Client: Which part of the target's surface does this nanobody cover?

Consultant: One face of a helix, the loop that follows it and the edge of a strand, mixing hydrophobic side chains with acidic ones.

Client: The target is a DUF4286 family protein from Sphingomonas, possibly one domain of it: MAKYQLLVVTNPVEGREDEYNDWYDNQHLADVIAMDGYTAAKRYTVTALMGDKPAGTYAAVYEMETEDPITAFESLGKAMDAGTMYISDAMDPVRLSVSLLTPIG

The starting nanobody is: QVQLQESGGGLVQAGGSLRLSCAASGRTSSLYGMGWFRQAPGKEREFVAAVRLLLGSTYYADSVKGRFTISRDNAKNTVFLQMNSLKPEDTAVYYCAGLLLIFRVRSERYYPYWGKGTQVTVSS

Backbone model:
């Protein structure tokens, strides 16, 4: 199995940060790592030090073990659309970014 | 930001075909999906079709399944809607829309980017 990381930067909807963090911490991380190809997750706050502003102030890094990380990523969206993975309305649907990290070594 | 421009609308007889195109420009790498919505006079705007841009997965409203096909070009900057076996009920303004999220592909409120629309009129 090849190893990757998925870097997800998001923001709460204004005024709903507690709801967003509660959902993320107490439900969402577990839901993602229950999907095939995902093995662990950790959340971070983001402080912009230099360069362009990041897409958001919160980040989640997911550990992936899979032969096809793009399919594993798209499977999250499919589960969300099918209603089998709950996504809080407290997450900002516009200000976000997702990057696949591939180990160099 | 992303700009979307539709083309290919027009007048066609029932049973005929049209192909709509939507060209995306600007920061198109931010898009995870593109879709088509339509609005008939006096009705609410409704979902027609969408495609996820990474792997090309497609979604259709039940009313158009088997008649309409959404596709994309290799550069993922243009999507197409092939509309076959057109019915008078398909008469509407068709809007191209761009989606940043990996989900909610059928829900218009989650599409931040919209074209101006193109008129499709199907005569009986």
């Amino acid at each position: 199995m090849a190893k990757y990381q998925l870097l997800v930067v998001t923001n709460p909807v204004e005024g709903r940060e507690d709801e967003y963090n509660d959902w993320y911490d107490n439900q969402h991380l577990a839901d993602v790592i229950a999907m095939d190809g995902y093995t662990a997750a950790k959340r971070y706050t983001v402080t912009a030090l230099m360069g362009d502003k990041p897409a958001g102030t919160y980040a989640a890094v997911y550990e992936m073990e899979t032969e096809d990380p793009i399919t594993a990523f798209e499977s999250l969206g499919k589960a969300m659309d099918a209603g089998t993975m709950y996504i809080s309305d407290a997450m900002d649907p516009v200000r976000l970014s997702v990057s696949l990290l591939t180990p160099i070594g | 930001q992303v700009q979307l421009q539709e083309s290919g609308g027009g007048l066609v007889q029932a049973g005929g075909s049209l192909r709509l195109s939507c060209a995306a420009s600007g920061r198109t790498s931010s898009l995870y999906g593109m879709g088509w919505f339509r609005q008939a006079p006096g009705k609410e705007r409704e979902f027609v079709a969408a495609v996820r841009l990474l792997l090309g997965s497609t979604y259709y409203a039940d009313s158009v399944k088997g008649r309409f096909t959404i596709s994309r070009d290799n550069a993922k900057n243009t999507v197409f809607l092939q509309m076959n076996s057109l019915k008078p009920e398909d008469t509407a303004v068709y809007y191209c829309a761009g989606l940043l999220l990996i989900f909610r592909v059928r829900s218009e409120r989650y599409y931040p980017y919209w074209g101006k629309g193109t008129q499709v009129t199907v005569s009986s």

Consultant: Every structure and binding effect here is a computed best guess, and none is measured. Numbering runs sequentially along each chain, without an antibody scheme. Each round changes the nanobody and is compared with the template, the best design so far.

Client: In CDR1, Y32 rests on target F73. In CDR2, R52 touches target E74 and G77 and salt-bridges D81. In CDR3, L101 lies against target P93 and L96. How would Y32→V, R52→E and L101→A change engagement?

Consultant: Predicted engagement weakens sharply, and no reliable pose emerges. Putting a negative charge near the target's acidic helix is a plausible cause.

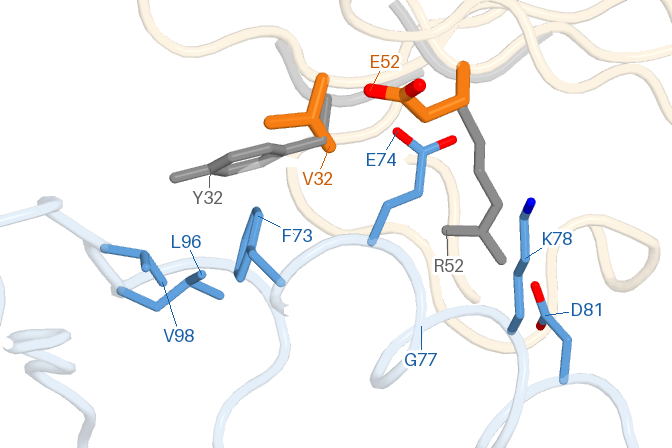
R52→E and Y32→V overlaid near target F73, E74 and D81, with old side chains gray, new ones orange and target residues blue. These views use one predicted model apiece and draw its polar contacts as dashes; the text goes by what most predictions agree on, which may be fewer bonds.

Client: In CDR3, R104 bonds to target D81, I87 and D89, S107 has no steady partner, and Y110 meets target D89 and P93. Any penalty from R104→P, S107→R and Y110→W?

Consultant: None; the prediction is a large bonus, and this becomes the template. P104 sits against target M80 and I87, R107 takes over the salt bridge to D89, and W110 spreads across I87, S88, D89, M91 and P93. The broader ring and relocated charge probably suit this partly greasy, partly acidic loop, though no change can be credited alone.

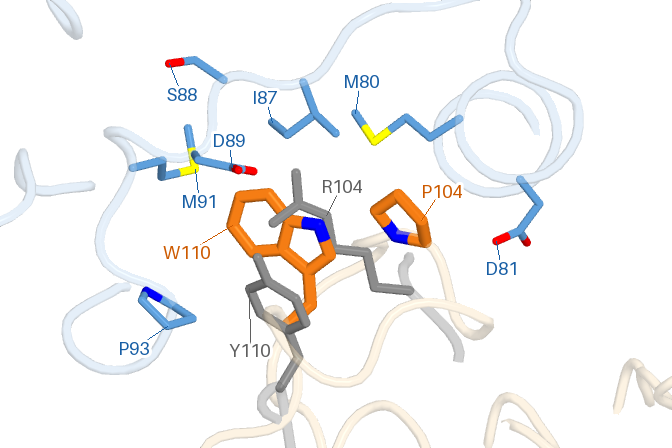
Y110→W and R104→P beside target M80, I87, D89 and P93.

Client: L54 touches target I70, F73 and E74, P104 touches M80 and I87, and P112 touches V94. Determine whether binding rises after L54→I, P104→I and P112→V.

Consultant: No, predicted binding falls steeply. I104 and V112 keep their partners, but I54 retains only target F73, and binder F103 loses I87 and P93. Removing the prolines may loosen CDR3.

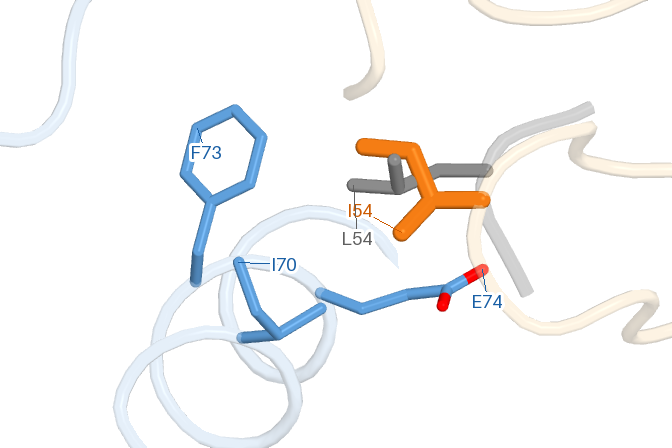
L54→I beside target I70, F73 and E74.

Client: S57 grazes target K78, and P104 lies on M80 and I87. R109, though near target R16, touches P93 and hydrogen-bonds to the D89 and M91 backbone. I'm worried S57→A, P104→L and R109→H might wreck binding. Should I be?

Consultant: Yes, it is predicted to worsen greatly. A57 has no steady contact, L104 keeps only target M80, and H109 only D89. Histidine probably lacks the reach for arginine's backbone bonds.

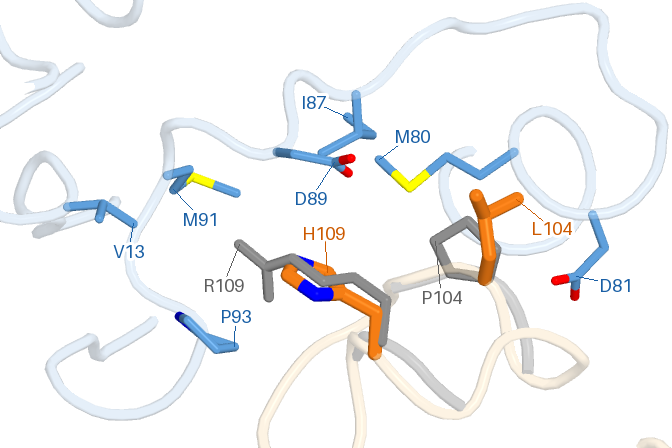
R109→H and P104→L near target M80, I87, D89 and M91.

Client: L101 now touches target F73, L96 and V98, R106 brushes D81, and W110 covers the loop from I87 to P93. How would L101→V, R106→V and W110→L affect engagement?

Consultant: It weakens severely in the prediction, with no dependable pose. Leucine probably cannot cover the surface that tryptophan's flat rings do.

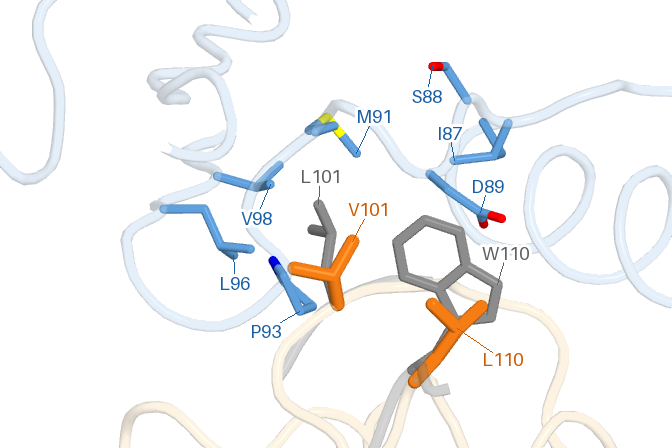
W110→L and L101→V near target I87, D89, P93 and L96.

Client: Y32 touches target F73 and hydrogen-bonds to E74, Y59 rests on D81, and F103 nestles among I87, M91, P93 and L96. Any penalty from Y32→R, Y59→R and F103→E?

Consultant: Yes, a heavy predicted one, and the binder finds no convincing placement. Burying glutamate in that hydrophobic patch would probably be costly.

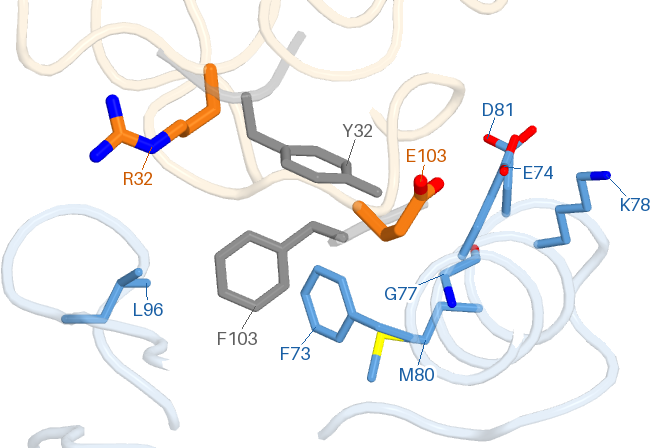
F103→E and Y32→R near target F73, E74, M80 and L96.

Client: L54 lies on target I70, F73 and E74, L100 on V94, and L101 on F73, L96 and V98. Does binding rise after L54→F, L100→F and L101→F?

Consultant: No, it is predicted to fall, so the template stands. F101 adds target M91 and F100 trades V94 for L96, but F54 loses F73 and only skims I70 and E74. The rings may be too bulky to seat together.

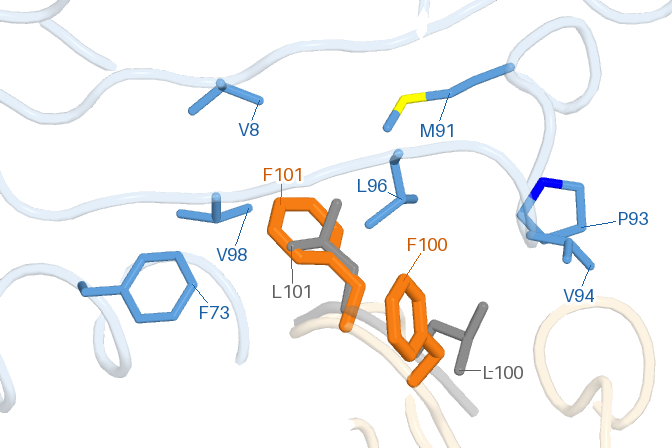
L101→F and L100→F beside target F73, M91, V94 and L96.

Client: L54 and L55 share target I70 and E74, L54 also meets F73, and P112 touches V94. Should I worry about L54→F, L55→G and P112→S?

Consultant: Yes, expect much weaker binding. F54 just brushes target E74, G55 and S112 have no steady contacts, and binder L100 also leaves V94. Hydrophobic cover is lost on both helix and loop, which likely explains it.

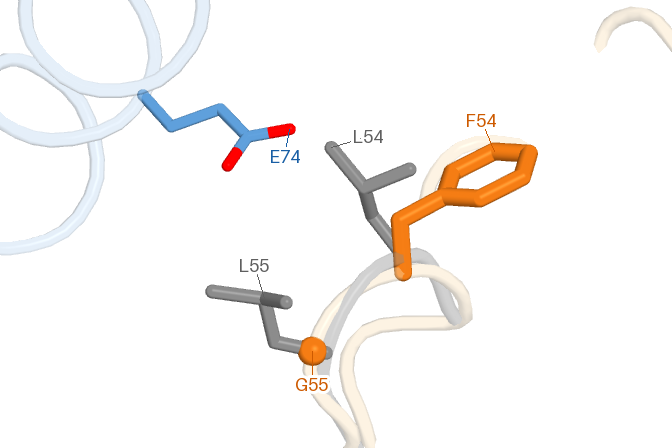
L54→F and L55→G near target E74, with the old binder overlaid on the new pose.

Client: R52 bonds to the target's G77 backbone and D81, R107 pairs with D89, and P112 touches V94. What would R52→D, R107→N and P112→A do to engagement?

Consultant: Predicted engagement weakens greatly. D52 sits near the like charge of target E74, N107 loses D89, and A112 scarcely reaches V94. Binder R106 picks up a salt bridge to D81, apparently too little compensation on this acidic surface.

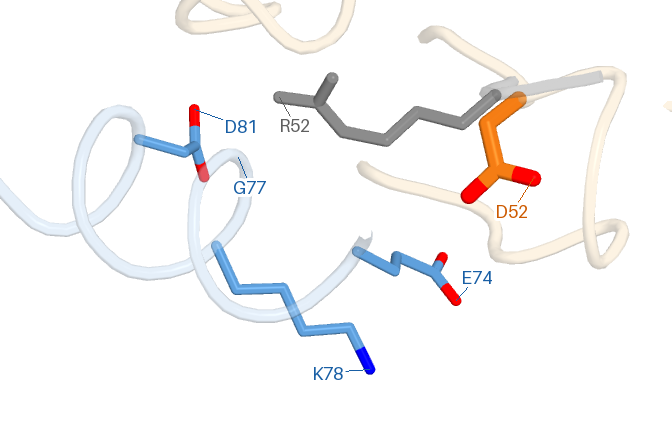
R52→D near target E74, G77 and D81.

Client: I102 touches target F73, L76 and G77, F103 fills the patch from I87 to L96, and R107 pairs with D89. Any cost to I102→M, F103→L and R107→K?

Consultant: Yes, a large predicted cost. M102 trades target L76 for E74, L103 loses I87 and L96, and K107 leaves D89, although binder R109 gains a salt bridge there. Keeping hydrophobicity and charge seems insufficient without the shapes to match.

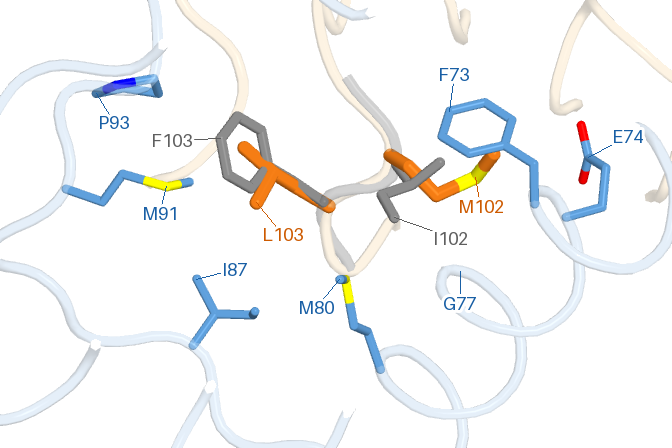
F103→L and I102→M near target F73, I87, M91 and P93.

Client: R52 holds target G77 and D81, L101 touches F73, L96 and V98, and R106 grazes D81. Determine whether binding rises after R52→E, L101→F and R106→H.

Consultant: No, modelled binding falls. F101 adds target V8 and M91, and H106 hydrogen-bonds to D81. But E52 loses its salt bridge and sits near target E74, where repulsion may outweigh those gains.

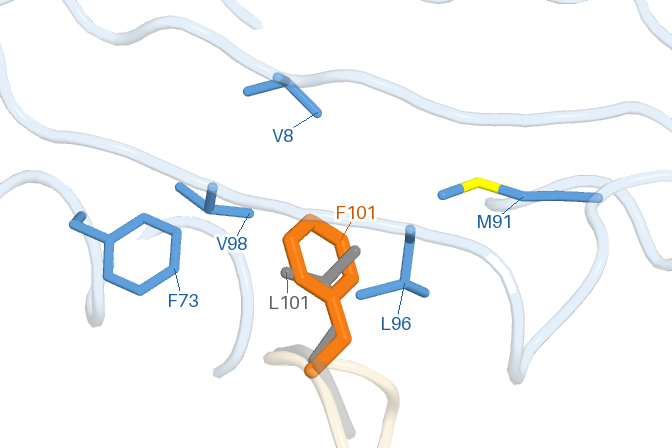
L101→F beside target V8, F73, M91, L96 and V98.

Client: L55 rests on target I70 and E74, Y59 on D81, and L100 on V94. I'm worried about L55→F, Y59→T and L100→F. Should I be?

Consultant: Yes, binding is predicted to worsen considerably. F55 adds target F73 and F100 adds L96, while T59 hardly reaches D81 and binder L54 loses I70. The contacts don't readily explain so large a drop.

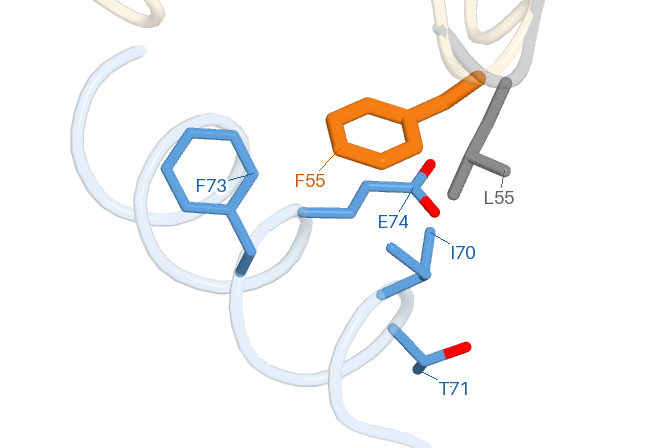
L55→F beside target I70, F73 and E74.

Client: Y32 meets target F73 and E74, F103 occupies the hydrophobic patch, and R109 bonds to the D89 and M91 backbone. How would Y32→F, F103→N and R109→I alter engagement?

Consultant: It is predicted to weaken drastically, leaving no trustworthy pose. These changes remove hydrogen-bonding groups at binder 32 and 109 and put a small polar residue at 103; any could contribute.

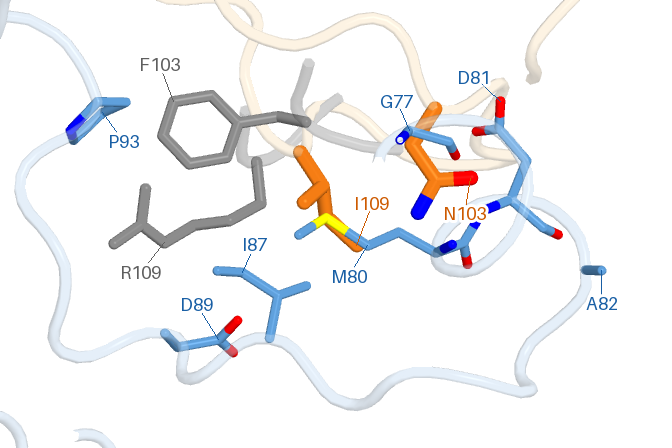
F103→N and R109→I overlaid near target I87, D89 and P93.

Client: L54 touches target I70, F73 and E74, F103 meets I87, M91, P93 and L96, and V105's backbone bonds to D81. Any penalty from L54→P, F103→Y and V105→L?

Consultant: Yes, a steep one is predicted, and the pose is uncertain. Tyrosine's hydroxyl may not suit the greasy patch, or proline may distort CDR2.

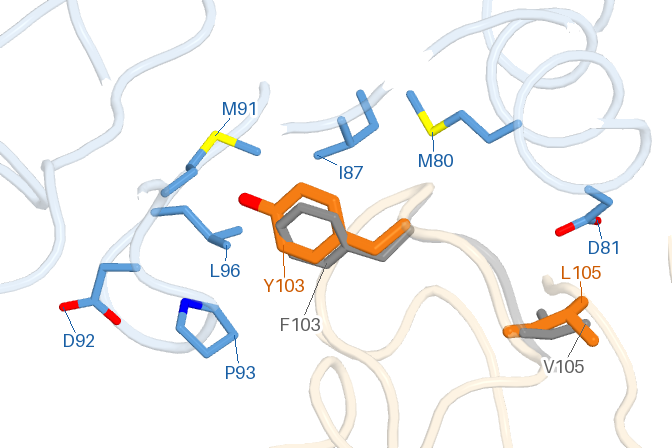
F103→Y and V105→L near target D81, I87, M91 and P93.

Client: I102 lies against target F73, L76 and G77, V105 bonds to D81, and R107 pairs with D89. Does binding rise after I102→H, V105→K and R107→Y?

Consultant: No, predicted binding drops a long way, with no credible pose. Tyrosine cannot replace the salt bridge, and polar histidine may fit poorly beside target F73.

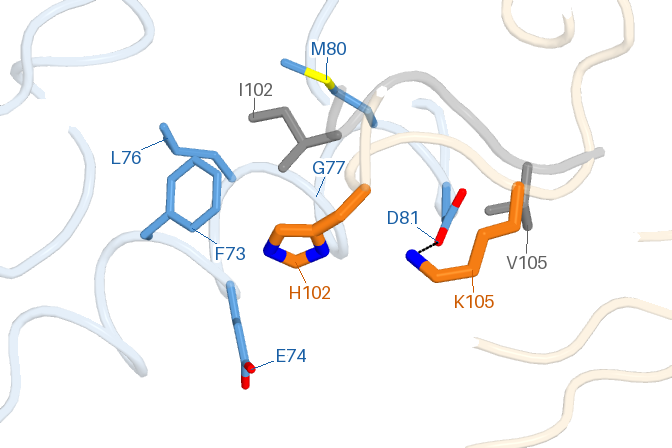
I102→H and V105→K near target F73, L76, G77 and D81.

Client: G33 has no steady contact, L101 touches target F73, L96 and V98, and I102 touches F73, L76 and G77. Should I fear G33→A, L101→G and I102→P?

Consultant: No, they should enhance binding in the prediction, and this becomes the template. A33 still has no steady partner, G101 only grazes target L96, P102 keeps F73, and binder L55 gains T71. Contacts don't explain the improvement; perhaps glycine followed by proline favors a turn that seats CDR3 better.

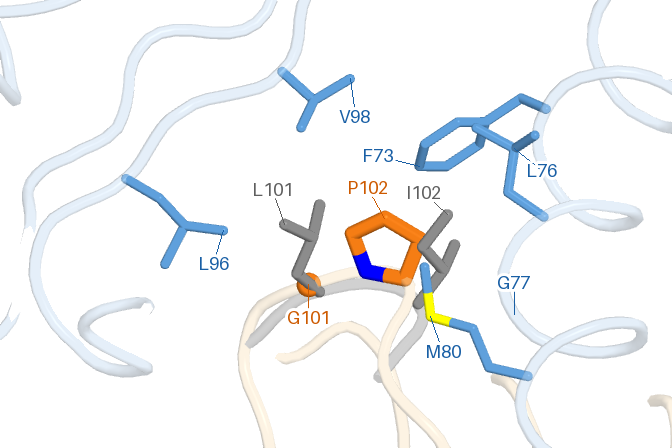
I102→P and L101→G near target F73, L76, G77 and L96.

Client: L54 now rests on target F73, S57 hydrogen-bonds to E74 and K78, and Y59 lies against K78. How would L54→V, S57→G and Y59→N change engagement?

Consultant: Predicted engagement weakens. V54 only skims target I70 and E74, G57 loses the hydrogen bonds, and N59 merely brushes D81. The smaller residues probably leave CDR2 too little grip on the helix.

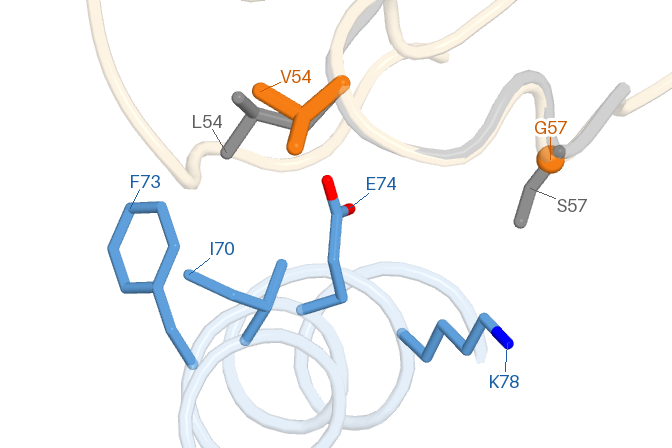
L54→V and S57→G near target I70, F73, E74 and K78.

Client: Which design comes out best overall?

Consultant: The one carrying R104→P, S107→R and Y110→W, plus G33→A, L101→G and I102→P. It has a confidently modelled interface and is predicted to bind far better than the start: QVQLQESGGGLVQAGGSLRLSCAASGRTSSLYAMGWFRQAPGKEREFVAAVRLLLGSTYYADSVKGRFTISRDNAKNTVFLQMNSLKPEDTAVYYCAGLLGPFPVRRERWYPYWGKGTQVTVSS

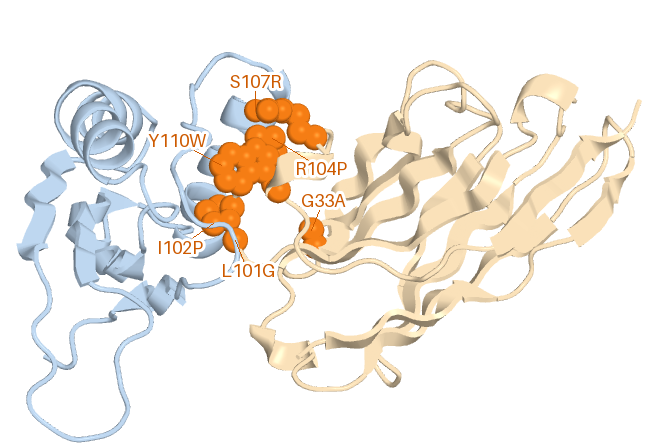
The final complex, with the target pale blue, the binder pale orange and side chains that differ from the start as orange spheres.

Client: So what does this target want from a binder?

Consultant: Changes always came in groups, so individual roles are inferred. On the target's loop, the predictions favor binder F103 among I87, M91, P93 and L96, with broad W110 alongside, and L100 and P112 on V94. They favor arginine at binder 52 and 107 for target D81 and D89, and at 109 for the loop's backbone.

On the helix, they favor binder leucines at 54 and 55 over target I70 to E74, Y32 against F73, S57 bonding to E74 and K78, and Y59 on K78. Compact P102 and P104 cover target F73, M80 and I87, V105's backbone holds D81, and binder 101 can do without a side chain.

They argue against acids at binder 52, polar or smaller residues at 103, trimming CDR2's contacting side chains, and adding phenylalanines at 54, 55, 100 or 101 merely to touch more of the target.